Q: The target is a reverse transcriptase (RNA-dependent DNA polymerase) from Bacillota, possibly a single domain of it.

Target sequence: MSELLEQILSRDNMFAALNKVKANKGAGGIDGISTEEIDQYLKDNWVEIRDKIRRRKYKPKPVRRVEIPKPNGGVRNLGIPTIVDRVIEQAIAQVLTPIAEPYF

Starting minibinder: GPNDDIEGVINVEEKIGDKIYVKTLVIYKDKVYLGLTPLDEYDPDESPLDGLGKPISSLPPEHQEEFKEALKIFTYYNNQ

Co-folded model of the target and the binder:
């Protein structure tokens, strides 16, 4: 069992990631799940998703592409992940970034 | 292109002081790179490699494979 992966997937880390993503209130991805729906969705699906991640079988969904004007002109091309994928990415970053940051 | 050798990427926004930054972790040719770019300067169409520093070769050995595996889960974020 991978210690780092289990730290990423721990209840406390996943709740912190979920709360961060919900606080940002960003647009939803291609699956149409909103920040208002994510709690029930994770209640119904998290055990299965976590098992897929542990087994290296989880595949993030495609991002939804949008263009946002840059402050300096031109456009910024965003890929908006699903809310679920944003939570998982946030959880990964919460664990990995502090480990890596001292080596900047 | 050179981005074809990227094996994993995550990007997250983080407020540091009064500015919002994009923190980037990327695996390129078996090495982990870290980047920190102000949001108003961040361009996802540019290579994630252009703004990154030197490889982080000093990560603890017990974390290196898991670090790479966690980042590879989100390979779809590389298909911009």
């Amino acid at each position: 069992m991978s210690e780092l992966l289990e730290q990423i997937l721990s209840r406390d880390n996943m709740f912190a990631a979920l709360n961060k993503v919900k606080a940002n209130k960003g647009a939803g991805g291609i699956d149409g799940i909103s920040t208002e729906e994510i709690d029930q969705y994770l209640k119904d699906n998290w055990v299965e998703i976590r098992d897929k991640i542990r087994r290296r079988k989880y595949k993030p969904k495609p991002v939804r592409r949008v263009e946002i004007p840059k402050p300096n002109g031109g456009v910024r091309n965003l890929g908006i992940p699903t809310i679920v994928d944003r939570v998982i990415e946030q959880a990964i970053a919460q664990v990995l970034t502090p480990i890596a940051e001292p080596y900047f | 292109g050179p981005n074809d050798d990227i094996e994993g990427v995550i990007n997250v926004e983080e407020k540091i002081g009064d500015k919002i930054y994009v923190k980037t972790l990327v695996i390129y040719k078996d090495k982990v790179y870290l980047g920190l770019t102000p949001l108003d300067e961040y361009d996802p169409d540019e290579s994630p490699l252009d703004g990154l520093g030197k490889p982080i070769s000093s990560l603890p050995p017990e974390h290196q494979e898991e670090f790479k595996e966690a980042l590879k889960i989100f390979t779809y974020y590389n298909n911009q």

A: Every structure and binding effect discussed here is computed rather than measured.

Q: What is the verdict on the binder replacement V9R: tighter, looser or the same?

A: Much tighter, by prediction, so this variant becomes the baseline. On the first strand, valine has no steady target contact, while the longer arginine just reaches target E89. Charge attraction may help, as may new packing by binder L25, V32 and K54 against target L96, F104 and Y103, respectively.

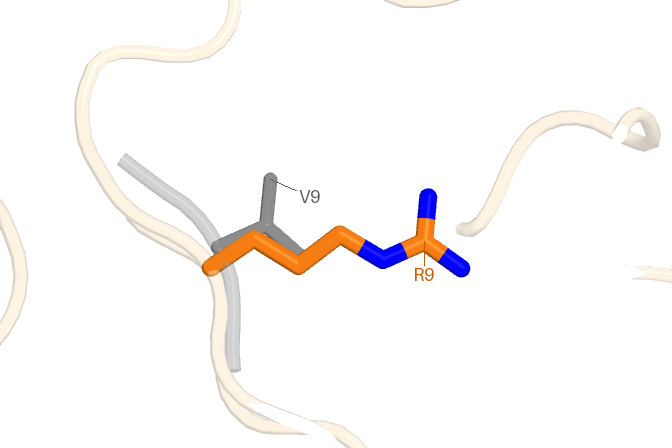
V9R, with the old side chain gray and the new one orange; target residues, blue in close-ups, are too distant to appear here. The close-ups each come from a single predicted structure, whose polar contacts are dashed; some don't hold up in repeat predictions, and the text doesn't count them.

Q: Were the binder to carry L71W, how would it fare?

A: Likely far worse than the baseline. In the binder's helix, leucine rests against target L96, whereas tryptophan finds no steady contact. Its large ring probably does not fit there.

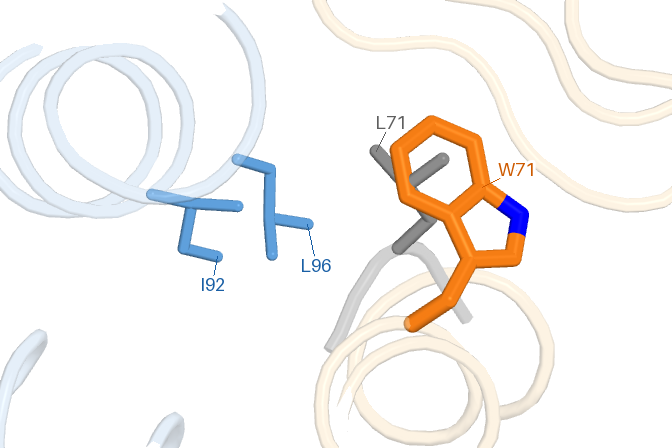
L71W beside target I92 and L96.

Q: How does V32I + K54F + H63L rate for binding?

A: Beneficial, most likely, and all three carry forward. Strand residue I32 still meets target F104. Loop residue F54 adds target A100 to lysine's contacts with Y103 and F104, while helix residue L63 loses target L4 and only grazes I99. Phenylalanine plausibly suits that nonpolar patch, but no replacement can be credited alone.

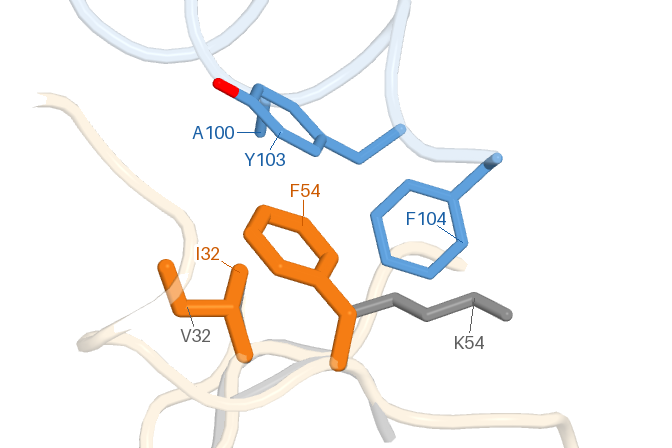
K54F and V32I with target A100, Y103 and F104.

Q: Does E69W + Y76V improve the fit at the interface?

A: No, predicted binding is about unchanged, and the baseline stays. Tryptophan gives up the helix's salt bridge to target R56 but still packs there and adds L5, perhaps an even trade. Loop position 76 loses only a faint touch on target V63.

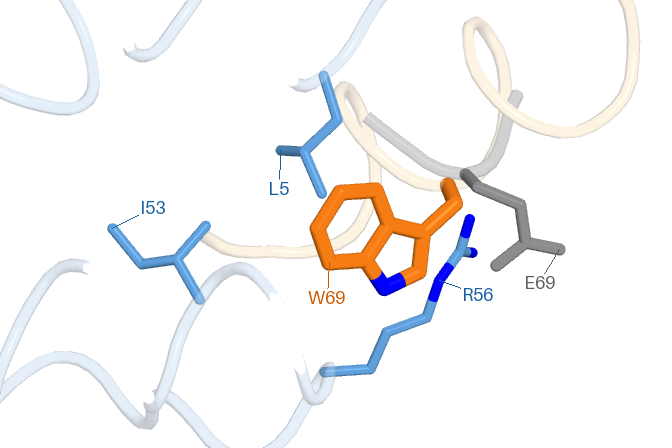
E69W with target L5, I53 and R56.

Q: Is binding tighter, looser or the same with V12L + F67Q?

A: Much looser, as modelled. Strand position 12 loses target A93, helix position 67 keeps target I99 but loses L96 and A100, and the binder shifts. Polar glutamine seems a poor substitute on that nonpolar surface, though the bulkier leucine may also contribute.

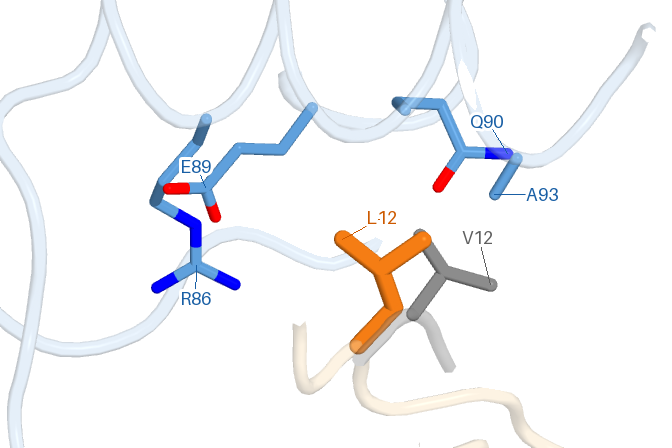
V12L with target R86, E89, Q90 and A93.

Q: How would a binder carrying Y42E compare with the baseline?

A: Likely worse. Either loop residue makes a backbone hydrogen bond to target R76, so the local contacts do not explain the drop. Elsewhere, binder E69 stops packing against target R56.

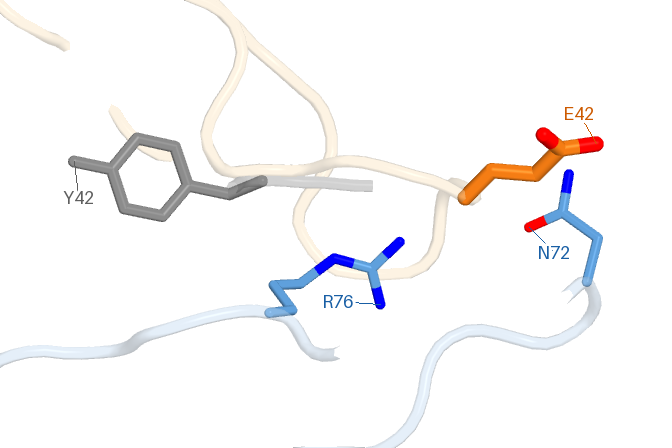
Y42E near target N72 and R76, with the old binder overlaid on the new pose.

Q: How would you rate E66S?

A: Neutral, most likely, so it is not kept. Serine still lies against target S2 and L4 but lacks glutamate's hydrogen bonds to the backbone of E3 and L4. Those bonds appear dispensable, or are offset as binder F67 gains contact with target L4.

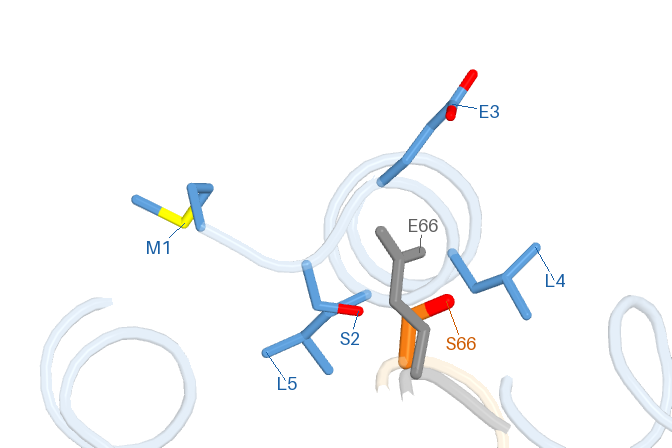
E66S beside target M1 through L5.

Q: Does S58Y + A70L + F74K make the surfaces more complementary?

A: No, predicted binding worsens. Loop position 58 keeps its contacts with target Y103, and helix residue L70 adds target L4, L5 and I8. However, loop residue F74 covers target P60, D85, I88, E89 and I92, whereas lysine merely brushes P60. Losing that ring probably outweighs the added packing.

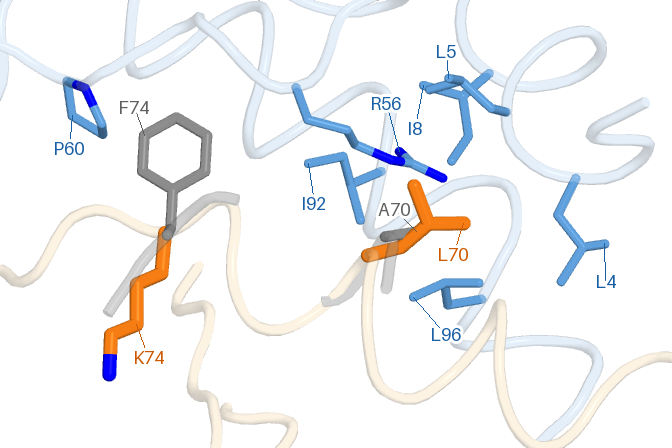
A70L and F74K with target residues including L4, L5, I8, P60 and I92.

Q: What is your verdict on L59Y + F67W?

A: Much looser binding is predicted. Loop residue Y59 adds target A100 to its contact with Y103, and W67 retains target L96, I99 and A100. Yet binder F54 loses target A100, and binder S58 loses its hold on target Y103. The larger rings may crowd their neighbours out.

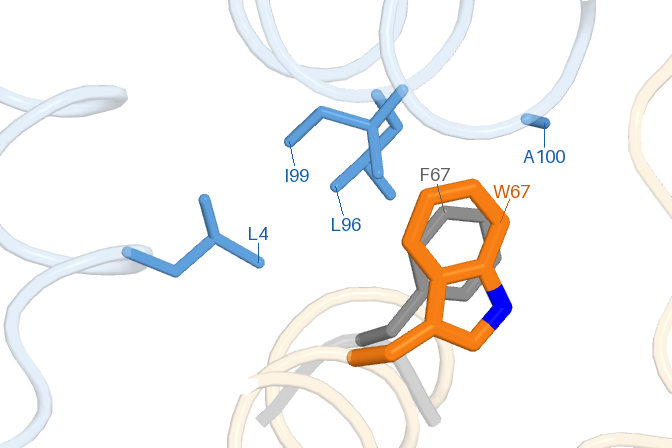
F67W with target L4, L96, I99 and A100.

Q: Were the binder to carry E13Y + D43N + F67W, how would it do?

A: Likely far worse than the baseline. Strand position 13 loses its faint contacts, and neutral asparagine in the loop forfeits a salt bridge to target K70. W67 gains target L4 and a hydrogen bond to the L96 backbone. Both variants containing F67W fare badly, which casts suspicion on it without isolating it.

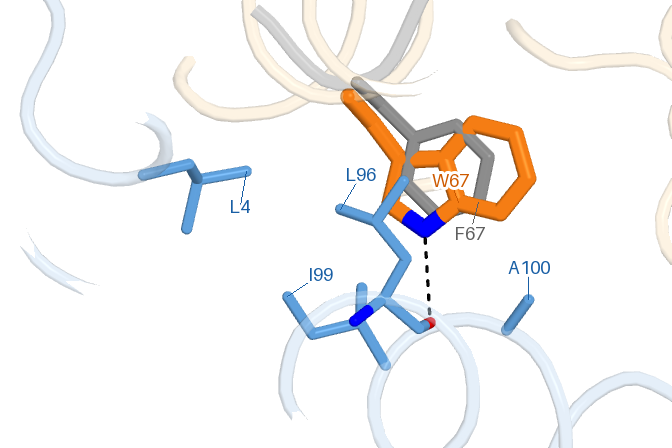
F67W in this variant, beside target L4, L96, I99 and A100.

Q: How does I27L + T75P rate?

A: Beneficial, most likely, and both join the baseline. Neither strand position 27 nor loop position 75 steadily touches the target before or after, so contacts do not explain the gain. Internal packing or a stiffer loop might.

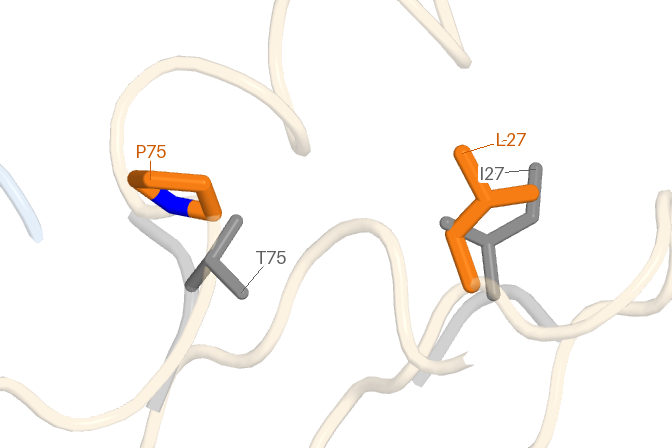
I27L and T75P, with no target residue near enough to draw.

Q: Does I10Y + E66V + F74H improve complementarity?

A: No, modelled binding worsens greatly, and the pose shifts. Strand position 10 trades target E89 for L96, V66 loses glutamate's hydrogen bonds, and H74 retains only target I92. Since E66S is tolerated, the bulkier Y10 or more polar H74 seems the likelier cause.

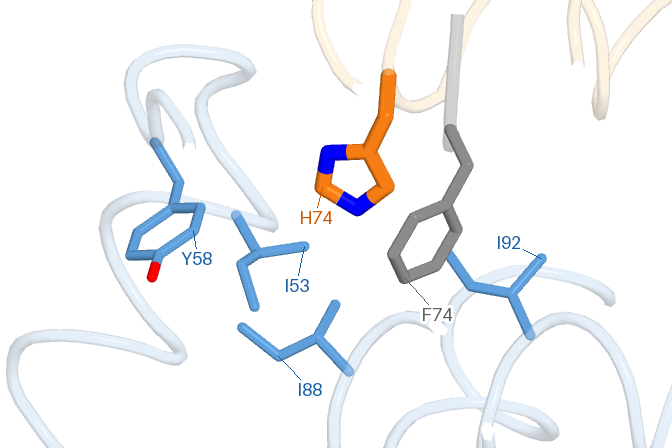
F74H with target I53, Y58, I88 and I92, the old binder overlaid on the new pose.

Q: Tighter, looser or the same for L59K + F74L?

A: Much looser, by prediction. Lysine scarcely reaches target Y103, where leucine packs, and binder F54 loses target A100 and Y103. L74 keeps most of phenylalanine's partners, exchanging target D85 for Y58. Disruption around target Y103 may therefore matter as well as the missing ring.

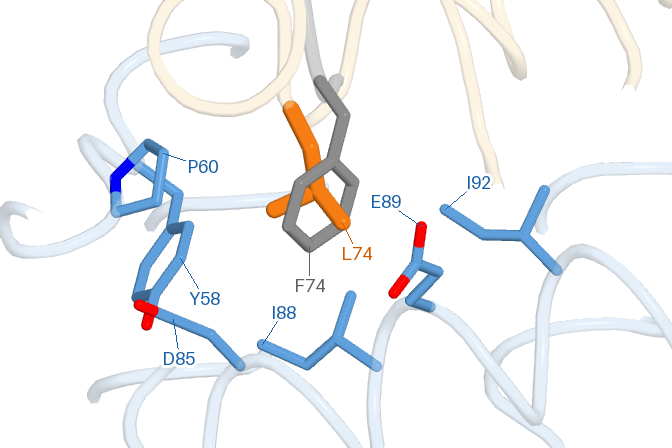
F74L with target Y58, P60, D85, I88, E89 and I92.

Q: How would the binder fare with Q80W?

A: Likely on par with the baseline, which stays. The terminal glutamine grazes target P62, while tryptophan spreads over V63, R65, L78 and G79. The extra contact brings no clear gain, perhaps because pinning down a mobile chain end has a cost.

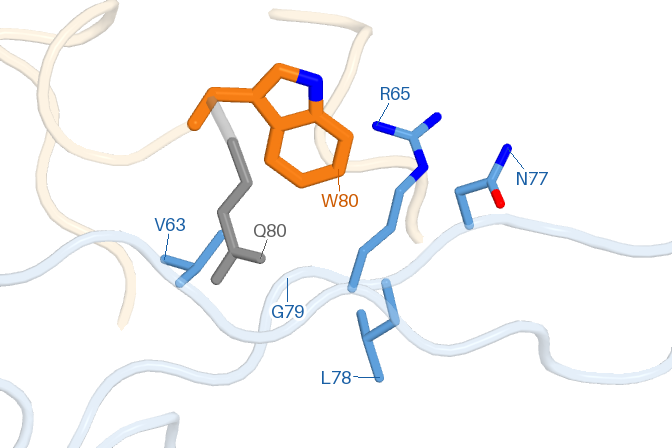
Q80W with target V63, R65, N77, L78 and G79, the old binder overlaid on the new pose.

Q: What rating does I32K + E41R + E69R get?

A: Very harmful, most likely, and the binder cannot be placed reliably on the target. In the baseline, I32 lightly touches target A100 and F104, loop residue E41 grazes target R76, and E69 pairs with target R56. The new positive charges could repel those arginines and sit poorly by the nonpolar patch.

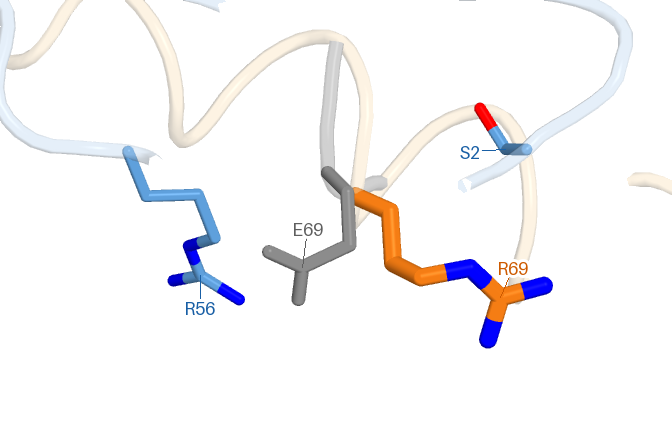
E69R with target S2 and R56.

Q: Does L59M + E66H + I73L give a better fit?

A: No, computed binding is far worse. M59 still meets target Y103, and helix residue L73 adds target L5 and I53. H66 swaps glutamate's hydrogen bonds for bonding to the backbone of target M1, while binder S58 loses its bond to target Y103. These contacts single out no cause.

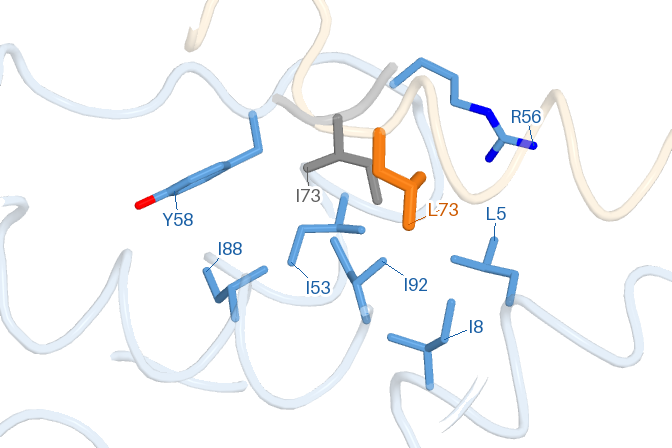
I73L with target residues including L5, I53 and I92.

Q: What is the verdict on Y33F + F54H?

A: About the same predicted binding, so neither is kept. Strand position 33 skims target F104 either way. Histidine loses target A100 but retains Y103 and F104, suggesting that another flat ring can serve at binder position 54.

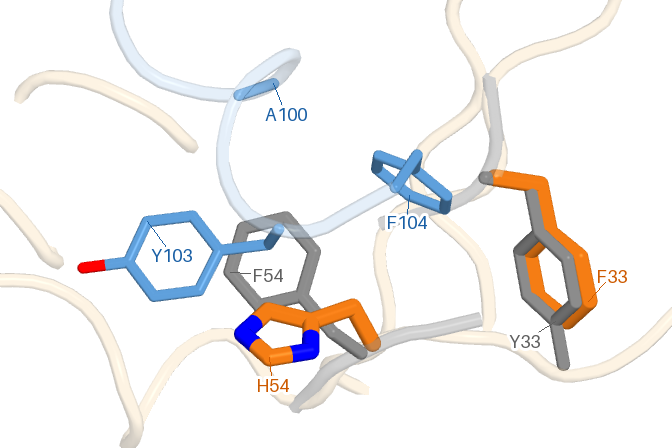
F54H and Y33F with target A100, Y103 and F104.

Q: Which design ranks highest overall?

A: The one carrying V9R + I27L + V32I + K54F + H63L + T75P, predicted to bind far better than the start.

Its sequence: GPNDDIEGRINVEEKIGDKIYVKTLVLYKDKIYLGLTPLDEYDPDESPLDGLGFPISSLPPELQEEFKEALKIFPYYNNQ

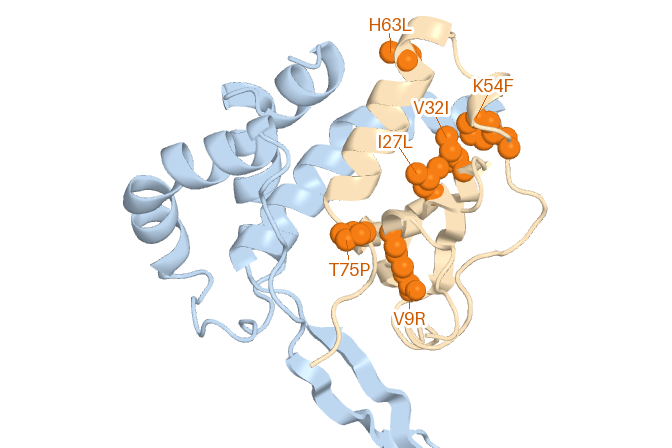
The final complex, with the target pale blue, the binder pale orange and side chains that differ from the start as orange spheres.

Q: What does this target want from a binder?

A: The predictions favor well-sized nonpolar side chains along the target's helical surface from I88 to Y103. Binder I10 and V12 cover target A93, binder F67 and L71 cover target L96, and binder F74 spans target P60, I88 and I92. Around target Y103, they favor a ring at binder position 54, leucine at 59 and the backbone hydrogen bond from S58. Arginine at binder position 9 helps on its own, and L27 with P75 helps as a pair.

Binder positions 66, 69 and 80 tolerate some change, but extra contact alone promises nothing. The predictions argue directly against L71W and Y42E. Less directly, through combined replacements, they also argue against substituting binder L59, F67 or F74, and against adding positive charge at 32, 41 and 69 together.